The target is a bacterial acylphosphatase.

Target sequence: MTVRWLVRGRVQGVGFRYFVIRRAQAVGLAGWARNLPDGGVEVVARGTDDQLAALENALRVGPPRAEVTGVERQEVPDDPTLPKSFDIR

Starting binder sequence: SKTNLSSEEIDEIGDESFKGLKEMYLEFLKERGLDFEEPESLARFNEYMEKLMELILEYIDEHPDATMDDMRAHKEEALEEIRKLMEQ

Here is the predicted structure of the unmutated complex.
């Protein structure tokens, strides 16, 4: 299944997207992360429920320099074309 | 620490660093006939990426007056340090 997260807080300029890549690749998720103009981070990932849950737990924590104040989850139409190497956009 | 760099500037350096690391690592793997998609290759990439980001962010903390030119020079030094680790 494919899930979209909107991550809010102090999450840009703190290595957040690279944190996401590391965690997603470690559990085998396809997808990407990008900075949003409003200061948030958008993450889209595809995998099993267990893989997606592991990533979501990591998003709520973030890297040491981040301050995550919210993570909004949305199930979206499945997208098997998501990059398996997990990209930054 | 209070850096003069914006979040966007810091992430720009991060993006350049990530791209540089990936290019360097792909070349290292190609020379050894290894594939990036193999689990061990990805795990090593992730370890190097974590170290690269730590070096970048620590430098910003230690040098609040660093300019983008300073950050790009430090990025190159950090990438060289990782290259030496790869080639042990």
């Amino acid at each position: 299944m494919t899930v979209r997260w909107l991550v809010r807080g102090r999450v840009q300029g703190v290595g957040f997207r690279y944190f996401v890549i590391r965690r997603a690749q470690a559990v085998g998720l396809a997808g990407w992360a990008r900075n949003l103009p409003d200061g948030g981070v958008e993450v889209v990932a595809r995998g099993t429920d267990d893989q997606l849950a592991a990533l979501e737990n990591a998003l709520r924590v973030g890297p040491p320099r981040a301050e995550v104040t919210g993570v909004e989850r949305q199930e979206v139409p499945d997208d098997p074309t998501l990059p398996k190497s997990f990209d930054i956009r | 620490s209070k850096t003069n760099l914006s979040s966007e500037e810091i992430d720009e350096i991060g993006d350049e660093s990530f791209k540089g690391l990936k290019e360097m690592y792909l070349e290292f793997l190609k020379e050894r006939g290894l594939d990036f998609e193999e689990p061990e290759s990805l795990a090593r990439f992730n370890e190097y990426m974590e170290k690269l980001m730590e070096l970048i962010l620590e430098y910003i903390d230690e040098h609040p007056d660093a300019t983008m030119d300073d950050m790009r020079a430090h990025k190159e030094e950090a990438l060289e340090e990782i290259r030496k680790l790869m080639e042990q």

All structures and outcomes here are computed rather than measured, with each shift in binding reflecting how a structure prediction model judges that variant's interface.

## Trial 1: L57F

Q: What does L57F, in the binder's second helix, do?

A: It is predicted to stabilize the complex and enters the working design. Leucine rests against target R65, while phenylalanine also reaches V14 and G15 in a target loop. A larger, fully nonpolar side chain probably fills this space better.

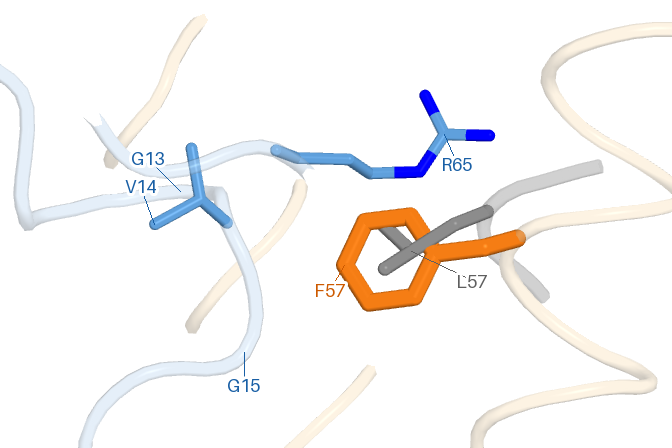
L57F beside target G13, V14, G15 and R65, with the old side chain gray, the new one orange and target residues blue. The close-ups each come from a single predicted structure, whose polar contacts are dashed; some don't hold up in repeat predictions, and the text doesn't count them.

## Trial 2: S7D

Q: How does S7D, in the first helix, fare?

A: Predicted stability is about the same, so S7 stays. Serine only grazes target Q12 and G13; aspartate sits more closely against them, to no evident benefit.

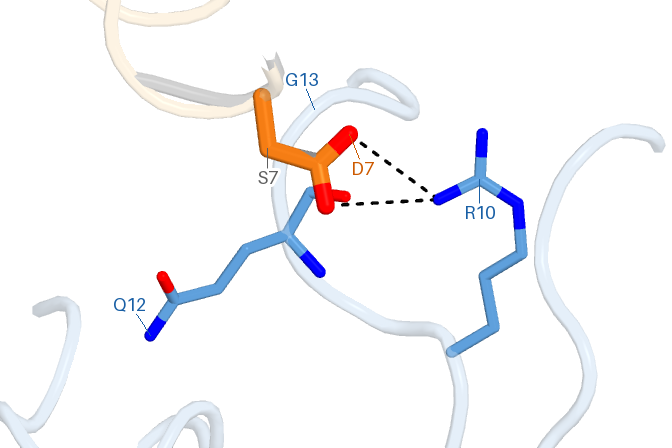
S7D with target R10, Q12 and G13.

## Trial 3: E50Q

Q: What happens when E50Q removes a charge from the second helix?

A: The change is predicted to be neutral, and E50 remains. Both side chains lie against target R22, which suggests that this contact does not depend on a negative charge.

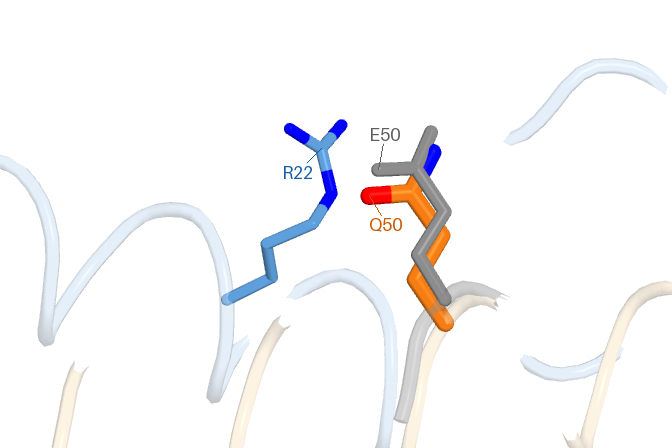
E50Q next to target R22.

## Trial 4: G14I

Q: G14I adds a side chain to the first helix. What follows?

A: This change is predicted to stabilize the complex and is carried forward. Glycine's backbone hydrogen bond to target Y18 gives way to isoleucine packing against that tyrosine. Elsewhere, binder D15 loses its backbone hydrogen bond to Y18, and binder N46 and F57 lose touch with target Q25 and G15, respectively. A medium-sized hydrophobic group beside the tyrosine seems to outweigh these losses, and replacing glycine may also steady the helix.

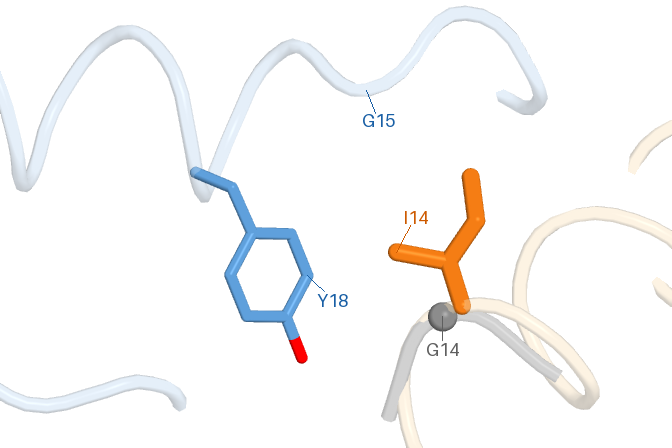
G14I with target G15 and Y18.

## Trial 5: I14L

Q: What does moving that side chain's branch point with I14L do?

A: The complex is predicted to be about as stable as before, so I14 is retained. Leucine also leans on target Y18, and binder F57 regains contact with target G15. Either aliphatic shape appears to serve.

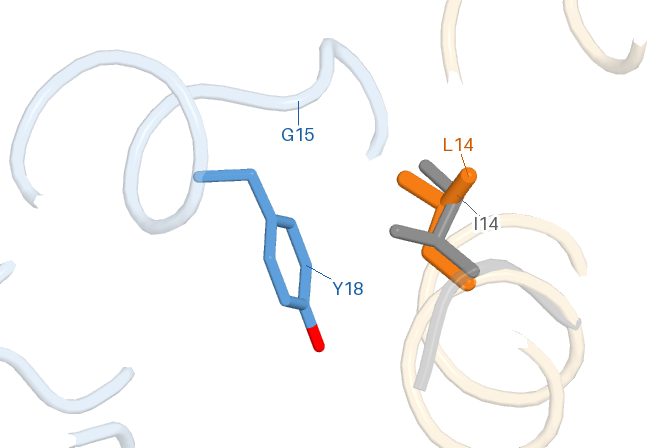
I14L with target G15 and Y18.

## Trial 6: D15A

Q: What is the effect of D15A, in the first helix?

A: It is predicted to destabilize the complex greatly and is dropped. Aspartate forms a salt bridge with target R17 and a hydrogen bond with target Y18. Alanine's methyl group can make neither and merely brushes Y18, which likely explains the loss.

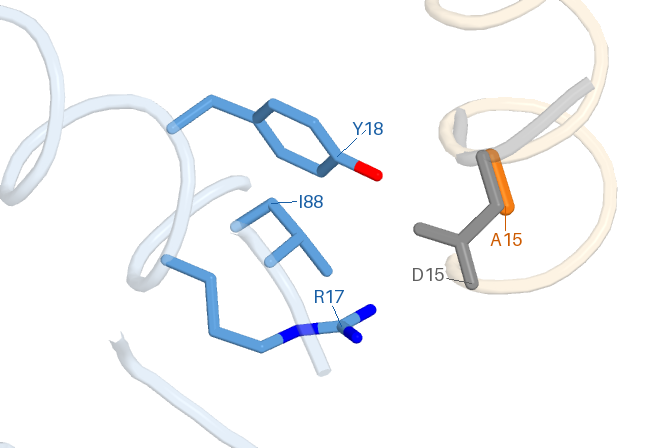
D15A with target R17, Y18 and I88.

## Trial 7: F36N

Q: How does the complex respond to F36N, in a binder loop?

A: Its predicted stability hardly moves, and the working design keeps F36. Phenylalanine has only a glancing contact with target S85, and asparagine has no consistent partner on the target, so this position seems peripheral.

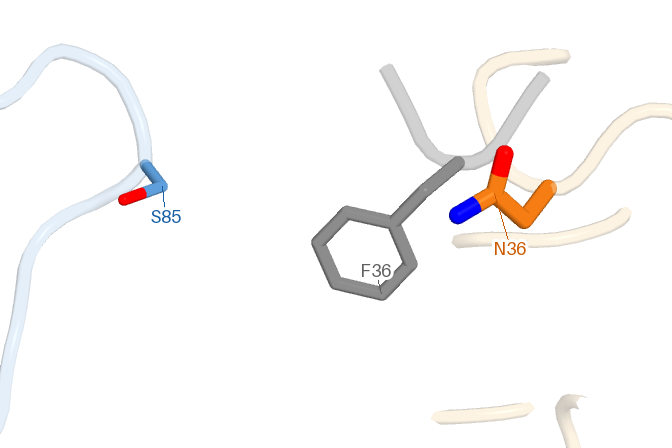
F36N near target S85.

## Trial 8: L42K

Q: L42K puts a positive charge in the second helix. What results?

A: Lysine is predicted to stabilize the complex, and the working design adopts it. Where leucine scarcely reaches target Q25, lysine settles against it, and binder M53 gains contact with target G15. A long, flexible side chain with a polar tip may better suit the glutamine, although no hydrogen bond appears.

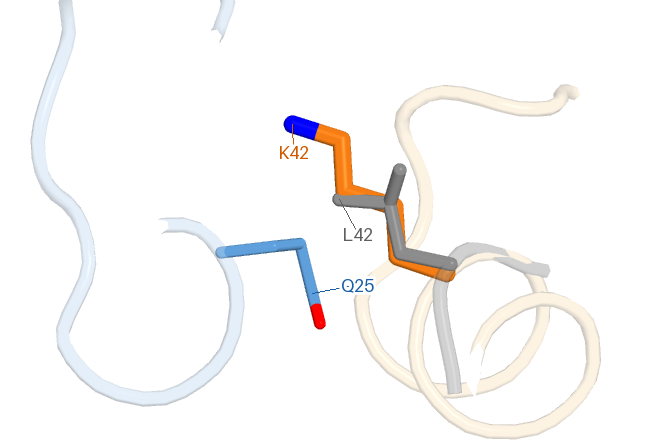
L42K beside target Q25.

## Trial 9: F57Y

Q: What comes of adding a hydroxyl with F57Y?

A: The change is predicted to destabilize the complex sharply, so F57 stays. Tyrosine keeps phenylalanine's contacts with target V14 and R65 and adds hydrogen bonds to the backbone of target V14 and G15, while binder M53 loses contact with target Y18. Accommodating the hydroxyl may cost more, in shed water and disturbed packing, than the new bonds repay.

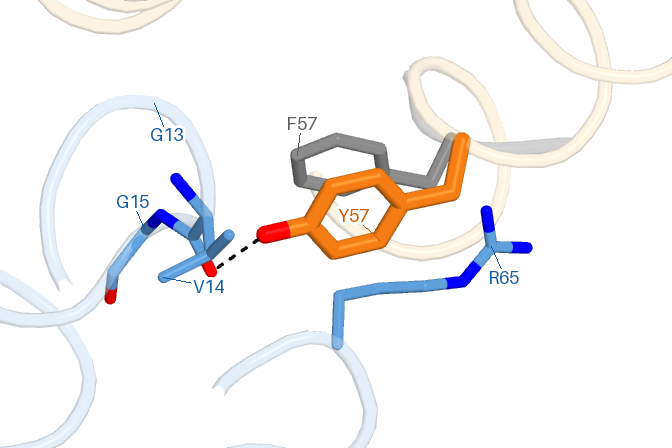
F57Y with target G13, V14, G15 and R65.

## Trial 10: D15I

Q: How does D15I, an exchange of acid for hydrocarbon, turn out?

A: Isoleucine is predicted to destabilize the complex severely and is not kept. Aspartate's salt bridge to target R17 and its hydrogen bond and packing with target Y18 give way to a faint contact with R17. Binder M53 also parts from target G15. Hydrophobic bulk apparently cannot replace these polar interactions.

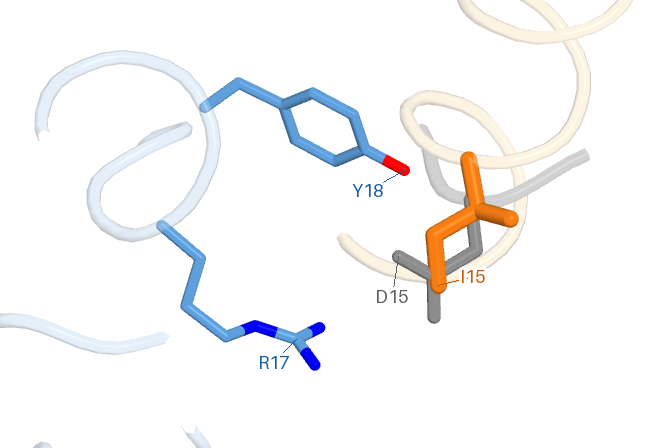
D15I with target R17 and Y18.

## Trial 11: I14Y

Q: What happens when I14Y brings in an aromatic ring?

A: It is predicted to destabilize the complex greatly, and I14 remains. Isoleucine contacts target Y18, whereas tyrosine also spreads onto target V14 and G15. Meanwhile, binder F57 loses target V14, and binder D61 loses its salt bridge to target R65. The ring probably crowds the space that the second helix uses.

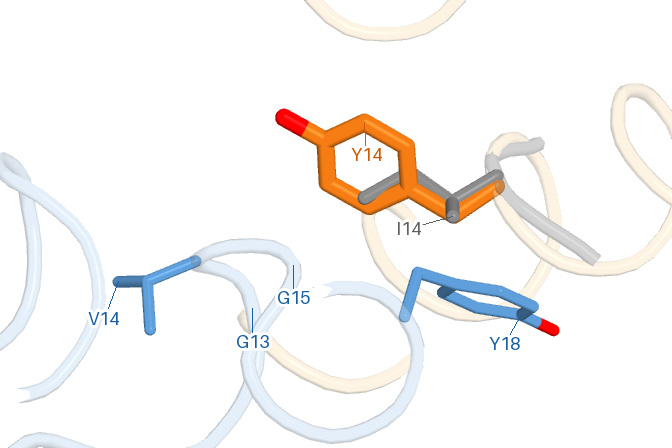
I14Y with target G13, V14, G15 and Y18.

## Trial 12: F57H

Q: F57H swaps one ring for another. What is the outcome?

A: Histidine is predicted to destabilize the complex and is set aside. Both rings touch target V14 and R65, so the contacts do not explain the difference. A smaller, more polar ring may be a poorer match for the valine.

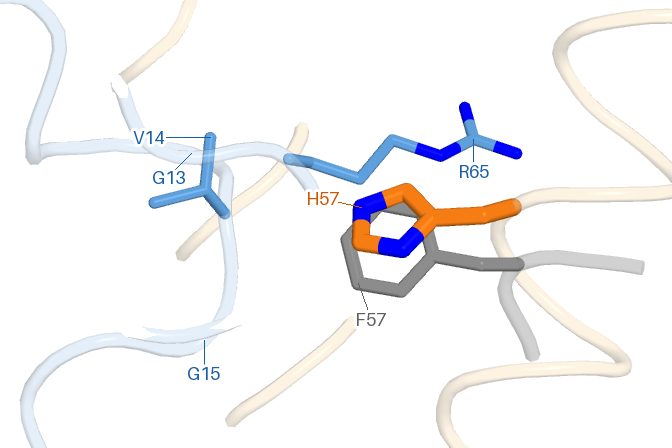
F57H with target G13, V14, G15 and R65.

## Trial 13: D11L

Q: What does D11L, in the first helix, do?

A: It is predicted to destabilize the complex severely, so D11 is retained. Aspartate forms a salt bridge with target R17 and hydrogen bonds with target N35 and the backbone of target G13. The leucine variant cannot be placed reliably on the target, leaving its contacts unknown, but a nonpolar side chain could supply none of those bonds.

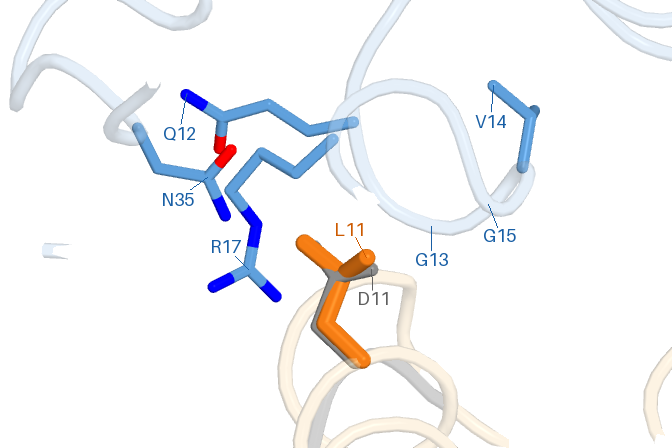
D11L laid onto the working design's pose, with target Q12, G13, V14, G15, R17 and N35.

## Trial 14: M49L

Q: How does M49L, in the second helix, compare?

A: No real change in stability is predicted, and M49 stays. Methionine nestles against target Y18, I21 and R22. Leucine gives up I21, which binder F18 picks up, while binder M53 loses target G15. These shifts may roughly cancel.

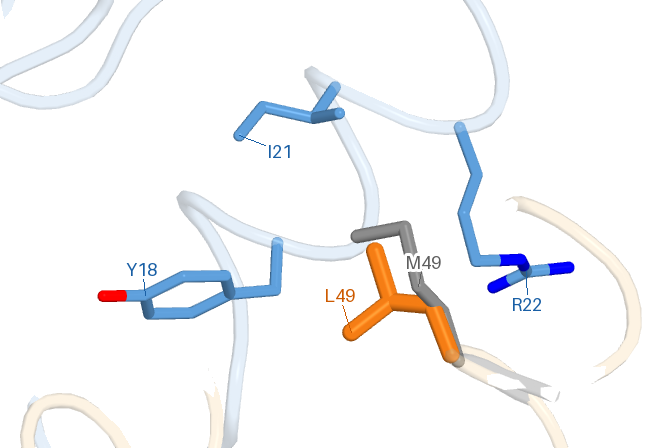
M49L with target Y18, I21 and R22.

## Trial 15: D61K

Q: D61K reverses a charge in the second helix. What follows?

A: The reversal is predicted to destabilize the complex and is discarded. Aspartate pairs with target R65 in a salt bridge, whereas lysine finds no lasting contact with the target and may be repelled by the arginine.

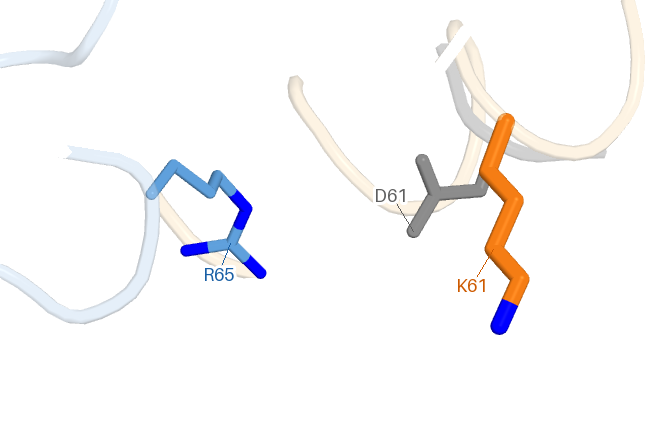
D61K near target R65.

## Trial 16: N46H

Q: What is the effect of N46H, in the second helix?

A: Predicted stability is essentially unchanged, so the working design keeps N46. Both residues lie against target R22. Histidine also contacts target Q25 and hydrogen bonds to it, but the additions bring no clear gain.

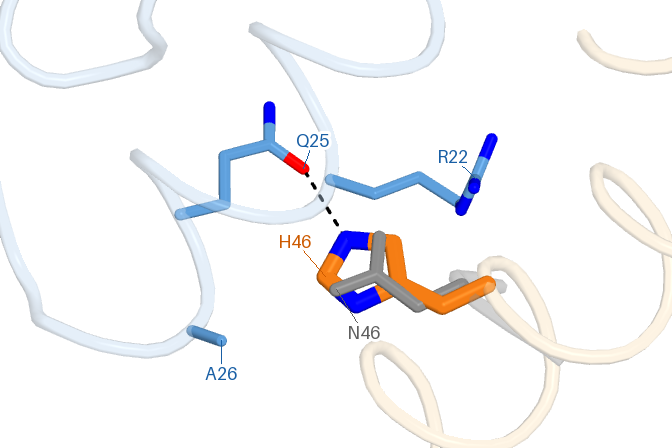
N46H with target R22, Q25 and A26.

## Trial 17: D15S

Q: How does D15S, which offers a small polar side chain, fare?

A: Serine is predicted to destabilize the complex greatly, and D15 remains. The salt bridge to target R17 and hydrogen bond to target Y18 vanish, leaving only a light touch on Y18. Binder M53 also loses target G15 and Y18. Together with alanine and isoleucine, this suggests that the position needs aspartate's charge and reach.

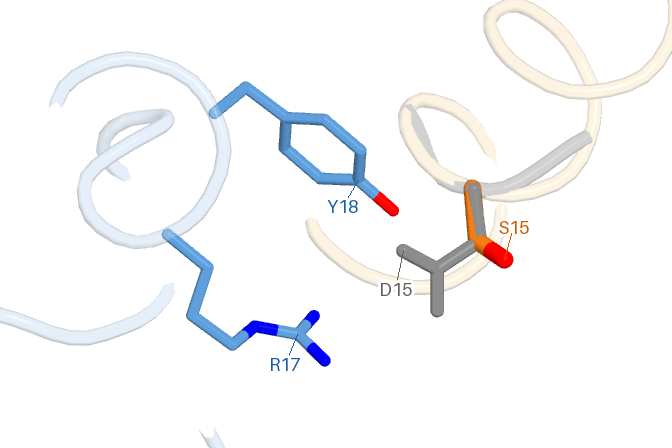
D15S with target R17 and Y18.

## The resulting design

The best design overall carries G14I+L42K+L57F. Together, these changes are predicted to stabilize the complex greatly relative to the start, and the interface is modelled with confidence.

Final binder sequence: SKTNLSSEEIDEIIDESFKGLKEMYLEFLKERGLDFEEPESKARFNEYMEKLMELIFEYIDEHPDATMDDMRAHKEEALEEIRKLMEQ

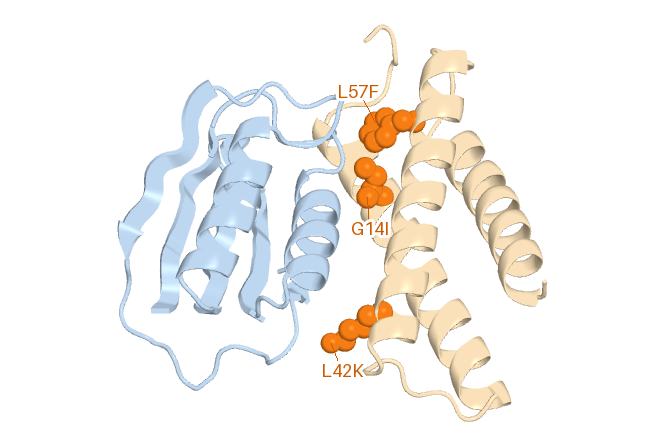
The whole final complex, with the target pale blue, the binder pale orange and the side chains of G14I+L42K+L57F as orange spheres.

## What this target wants

The predictions favor acidic binder residues facing target R17 and R65. Binder D11 and D15 both pair with R17 and add hydrogen bonds, D11 to target G13 and N35 and D15 to target Y18. Binder D61 pairs with R65.

They also favor closely fitted nonpolar side chains: isoleucine or leucine at binder position 14, against target Y18, and phenylalanine at binder position 57, against target V14 and R65. Lysine is preferred to leucine at binder position 42, beside target Q25. Binder I10, F18 and M53 add packing but are untested, while binder positions 7, 36, 46, 49 and 50 each tolerate the one alternative tried.

The predictions argue against removing the acid at binder position 11 or 15, reversing the charge at 61, placing tyrosine at 14, or using a more polar ring at 57. Extra contacts alone do not earn a better prediction, especially when neighboring residues lose theirs.